Substitutions in a minibinder against a GNAT acetyltransferase

A methionine on a strand of the target, a GNAT family acetyltransferase from Eubacteriales, offered its flexible, nonpolar side chain to several strands of an 84-residue minibinder. All structures and outcomes here were computed rather than measured, with each effect judged by comparing predicted interfaces.

Target sequence: MLSYKQQEVAYKSLIQILEDFDFGTDLEARITEWNPNKAMLGFPNSYNLAIRYLNYEKSGIDLIFNLDDEEGWNKVKIMNMDIDSKYQRTGLGRRLIELTIALSKAVGVKKICGQALDNEYNSSVGFYEKCGFEIKKQNTITMFCMIISETTTINR

Starting binder: DYLEDLILEVVKDAVAKYEAKIKGRKLYIYYREYDDDDDGIKKIRIFVLLANDDDDMDIILVLDVTITDGKVTNVEEIQNFLND

That methionine, target M79, lay against binder Y30, F47, L49 and I59. Binder Y28 and I29 met a target loop carrying L41 and F43, while binder R32 and D56 formed salt bridges with target D62 and K77. This design was the first running best.

The first candidate, K26L+I29A, ranked lower than the start. In the binder's first strand, alanine replaced the packing of I29 against target L41 with a backbone hydrogen bond to target M40, while the new loop leucine only grazed L41. The binder shifted, and its D56 lost the salt bridge to target K77. Removing nonpolar bulk may have loosened the fit, but neither substitution was tested alone.

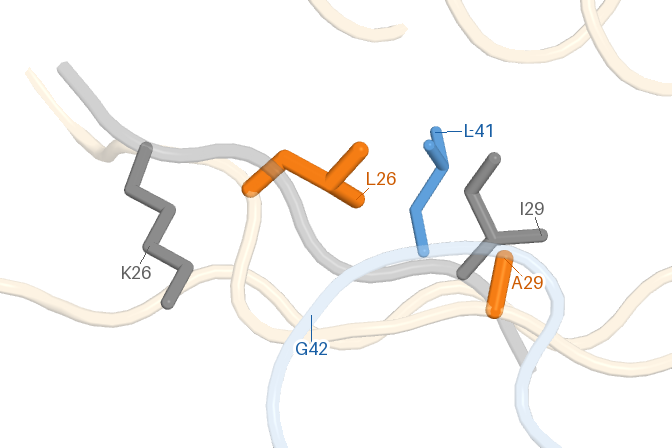
K26L+I29A near target L41 and G42, with old side chains gray, new ones orange and target residues blue. These views use one predicted model apiece and draw its polar contacts as dashes; the text follows the consensus of the predictions, so the two can differ.

Y34N+F81W, in the binder's loops, ranked about level with the running best. Tryptophan kept the packing against target L117 and spread onto target T140 and I141, while asparagine gave up the tyrosine's faint contact with target N80 and D82. The larger ring brought no net advantage in this pairing, which was set aside.

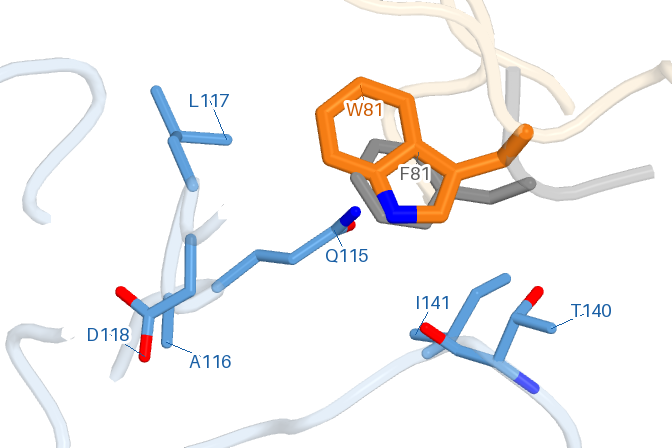
F81W beside target L117, T140 and I141.

With I29V+I59V, predicted binding was essentially unchanged. Valine is a shorter, similarly branched residue that suits strands. Binder V29 still rested on target L41, and binder V59, in the third strand, held target Q115 and L117, though no longer M79. The start remained the running best.

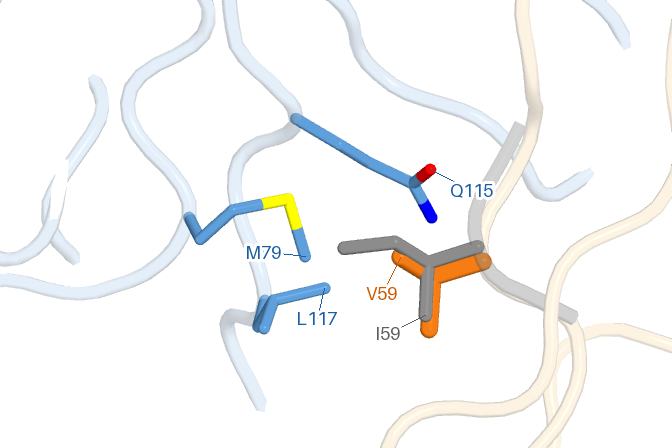
I59V beside target M79, Q115 and L117.

F81L ranked about the same as the running best. The loop phenylalanine had lain against target L117 and made a backbone hydrogen bond to target T140, whereas leucine only brushed target Q115, T140 and I141. The ring seemed dispensable, but the substitution was not adopted.

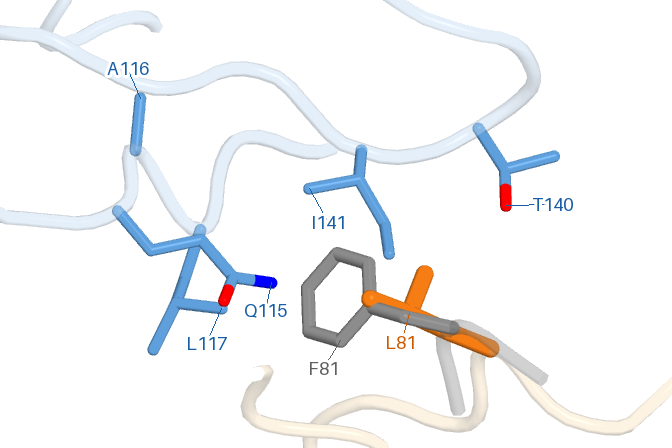
F81L near target Q115, L117, T140 and I141.

I41T+R45K was predicted to bind better and became the running best. Neither binder position, 41 in a loop or 45 in the second strand, touched the target consistently before or after. Elsewhere, binder Y30 gained packing against target A39 and a hydrogen bond to target N48, and the backbone of binder Y31 paired with that of A39. The benefit may have been indirect and could not be assigned to either substitution.

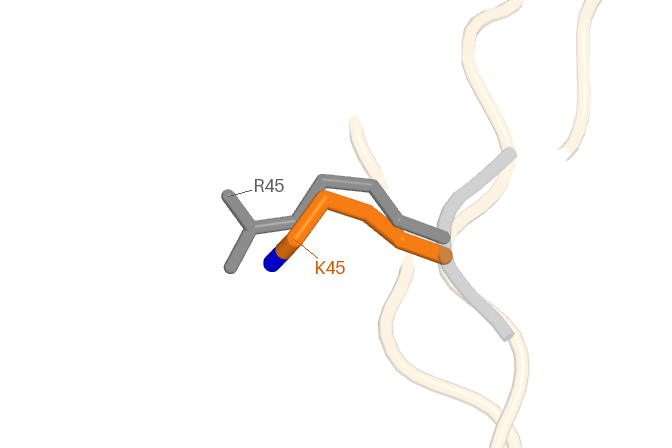
R45K, with no target residue close enough to be drawn.

On this new background, L49F ranked far lower. The leucine, in the second strand, had fitted against target F43 and M79, but phenylalanine kept only M79. Binder I59 also parted from M79, and binder Y30 lost its bond to target N48. A rigid, bulky ring probably fitted this nonpolar patch less well and disturbed its neighbors.

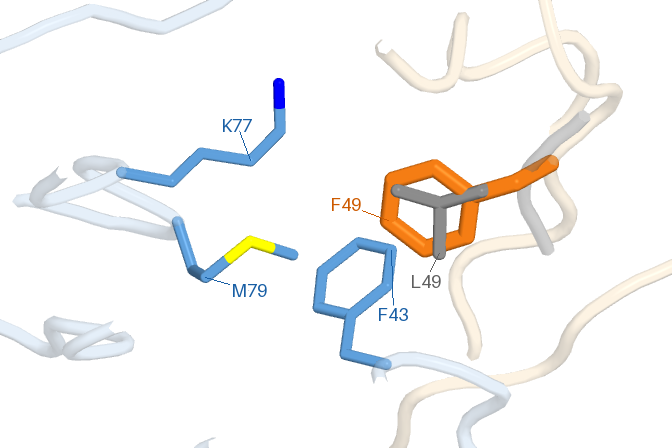
L49F beside target F43, K77 and M79.

The candidate R32Y+F81V was predicted to bind far worse. In the first strand, arginine's salt bridge with target D62 gave way to tyrosine's packing and hydrogen bond with target N80. The loop valine lost the packing against target L117 and I141, and backbone bonds to target A39 and L41 disappeared. Losing the charge pair may have outweighed any relief from repulsion by target R52, although the valine could also have been responsible.

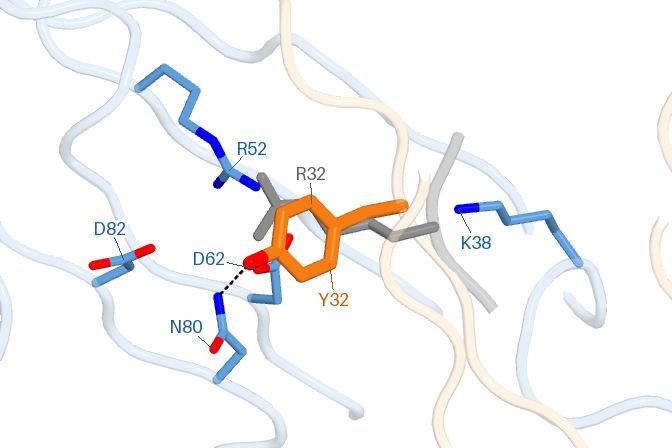
R32Y among target R52, D62 and N80.

L49E ranked lower than the running best. Glutamate formed a salt bridge with target K77 but abandoned the leucine's contacts with target F43 and M79, and binder Y30 came away from target N48. The new charge pair apparently did not repay the loss of nonpolar packing.

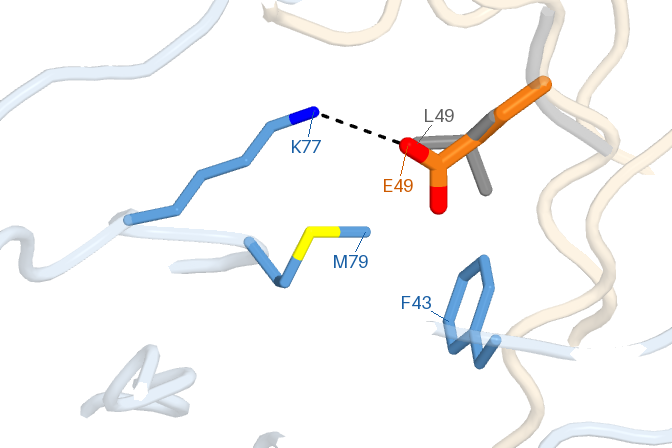
L49E beside target F43, K77 and M79.

Predicted binding was worse with I29F. Isoleucine had held target L41 through both side-chain packing and a backbone hydrogen bond, whereas phenylalanine merely skimmed that loop. Binder L8 also lost target L41, and binder Y31 lost target A39, suggesting that the ring kept the first strand from lying close.

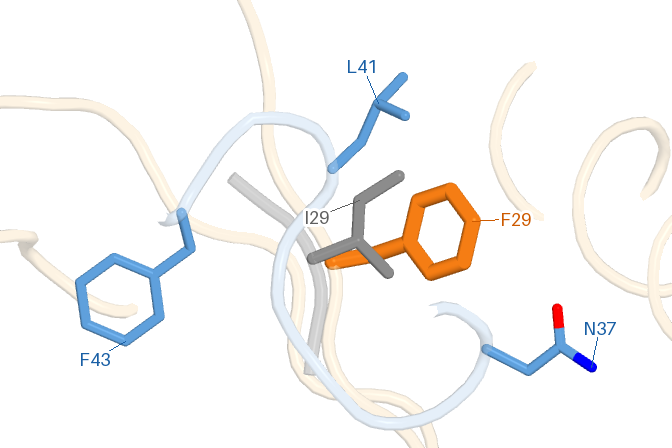
I29F near target N37, L41 and F43.

F81L, now tried alongside the retained T41 and K45, ranked higher and was carried forward. Leucine kept the phenylalanine's contact with target I141 but released target L117 and T140. In another binder loop, Y34 gained packing and a hydrogen bond with target D82, and D35 formed a salt bridge with target K58. The same substitution had earlier been neutral, so its value apparently depended on the rest of the binder.

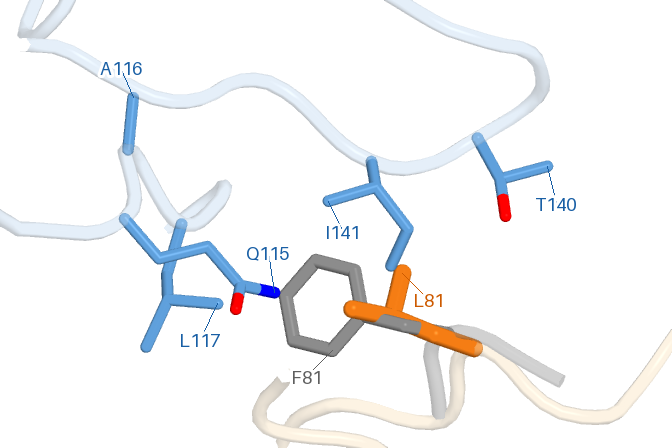
F81L beside target L117, T140 and I141.

E19K+D84Q ranked lower than this new running best. Binder loop position 19 made no lasting contact in either form, while glutamine at loop position 84 settled against target T140, which aspartate had hardly reached. However, binder K45 lost the bonds it had by then formed with target N80 and D82, and binder D55 lost its backbone bond to target K75. These losses may have outweighed the local gain.

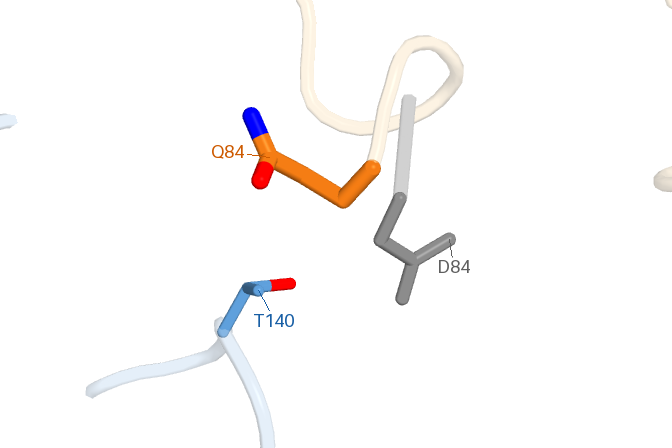
D84Q beside target T140.

K45S was predicted to bind far worse. From the second strand, the long, positive lysine had made a hydrogen bond to target N80 and a salt bridge to target D82. Serine made neither, presumably for lack of reach and charge, and binder Y30 and Y31 also withdrew from target A39.

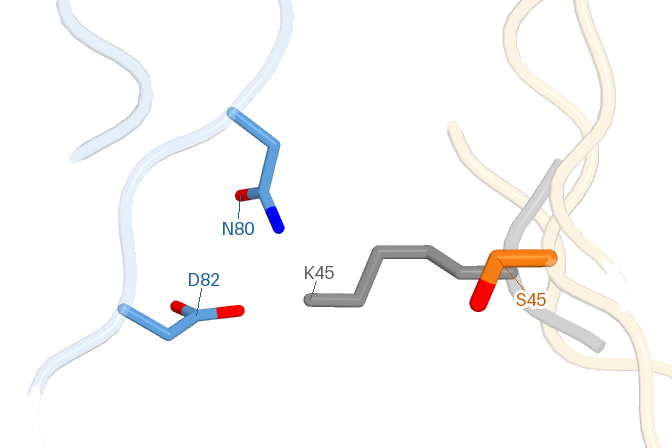
K45S near target N80 and D82.

With D56G, the design ranked far lower. The aspartate in the third strand had paired with target K75 and K77, and glycine offered those lysines nothing. Binder packing also slid from target L41 toward M40. Both the missing negative charge and a more flexible strand were plausible causes.

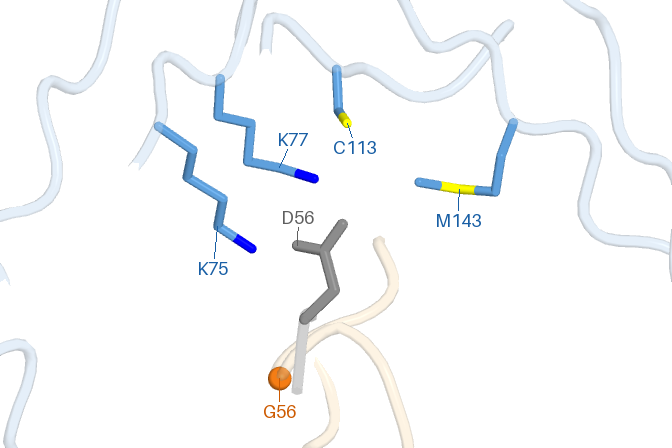
D56G near target K75 and K77.

Q79Y+D84Q left the ranking about where it was. Tyrosine in the fourth strand preserved the packing against target L117 and added a hydrogen bond to target Q115, while binder position 84 stayed at the fringe of target T140. The salt bridge to target K58 passed from binder D35 to D37. The pair was not retained.

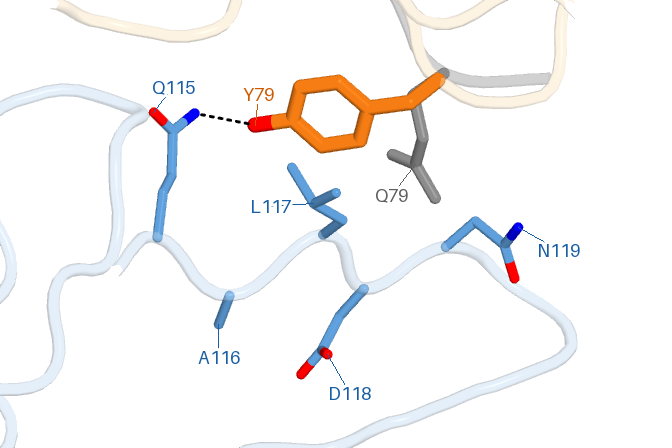
Q79Y beside target Q115, L117 and D118.

The loop substitutions L27V+L81M were predicted to bind worse. Methionine added target L117 and a backbone bond to target T140 to the existing I141 contact, but valine lost a light touch on target L41. Binder L8 also left L41, and binder Y30 left target F43 and D62. Those losses may have dominated, though the valine was never tested alone.

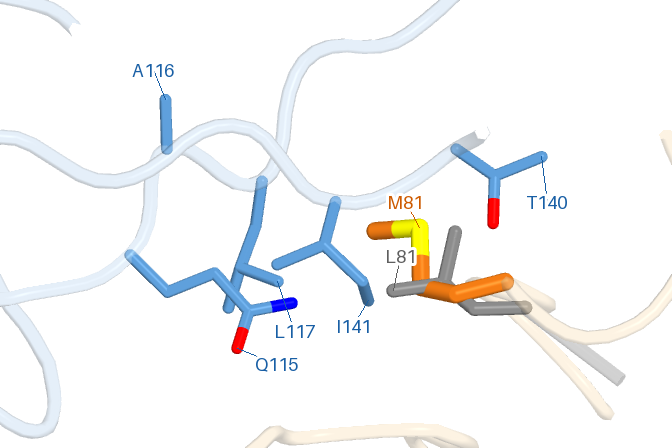
L81M beside target L117, T140 and I141.

K26P+L81A ranked far lower. Alanine still reached target I141 and gained a backbone bond to target T140, whereas proline lost the lysine's slight contact with target G42. Binder L8, Y28 and Y30 separated from target L41, F43 and M40, respectively. Proline may have constrained the loop leading into the first strand, but its effect could not be separated from that of alanine.

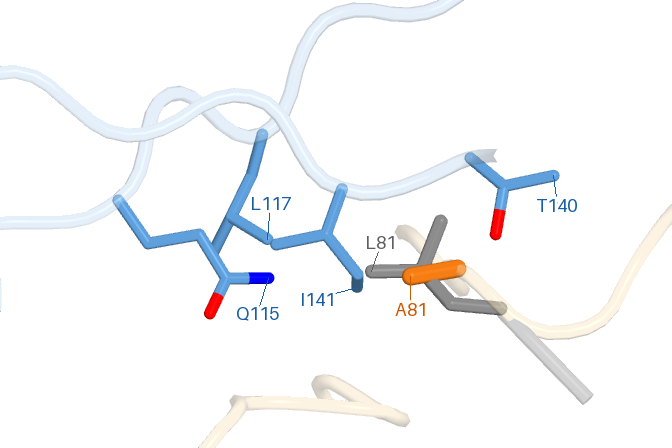
L81A near target L117, T140 and I141.

The best design overall carried I41T+R45K+F81L. It ranked far higher than the start, and its interface was predicted with confidence.

Final binder: DYLEDLILEVVKDAVAKYEAKIKGRKLYIYYREYDDDDDGTKKIKIFVLLANDDDDMDIILVLDVTITDGKVTNVEEIQNLLND

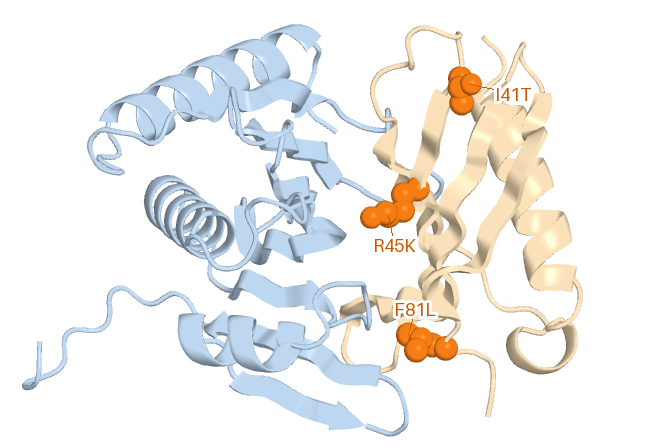
The final complex, with the target pale blue, the binder pale orange and side chains that differ from the start as orange spheres.

Taken together, the predictions favored a binder whose first strand lay close along the target loop from A39 to F43, with a branched aliphatic residue at binder position 29 and with Y28, Y30 and Y31 packed alongside. They favored leucine at binder position 49 against target F43 and M79, flanked by complementary charges: binder K45 for target D82, binder D56 for target K75 and K77 and, less certainly, binder R32 for target D62. Leucine at binder position 81, against target I141, was preferred to phenylalanine only once T41 and K45 were present. The changes to avoid were phenylalanine at binder position 29 or 49, glutamate at 49, and small uncharged residues at 45 or 56.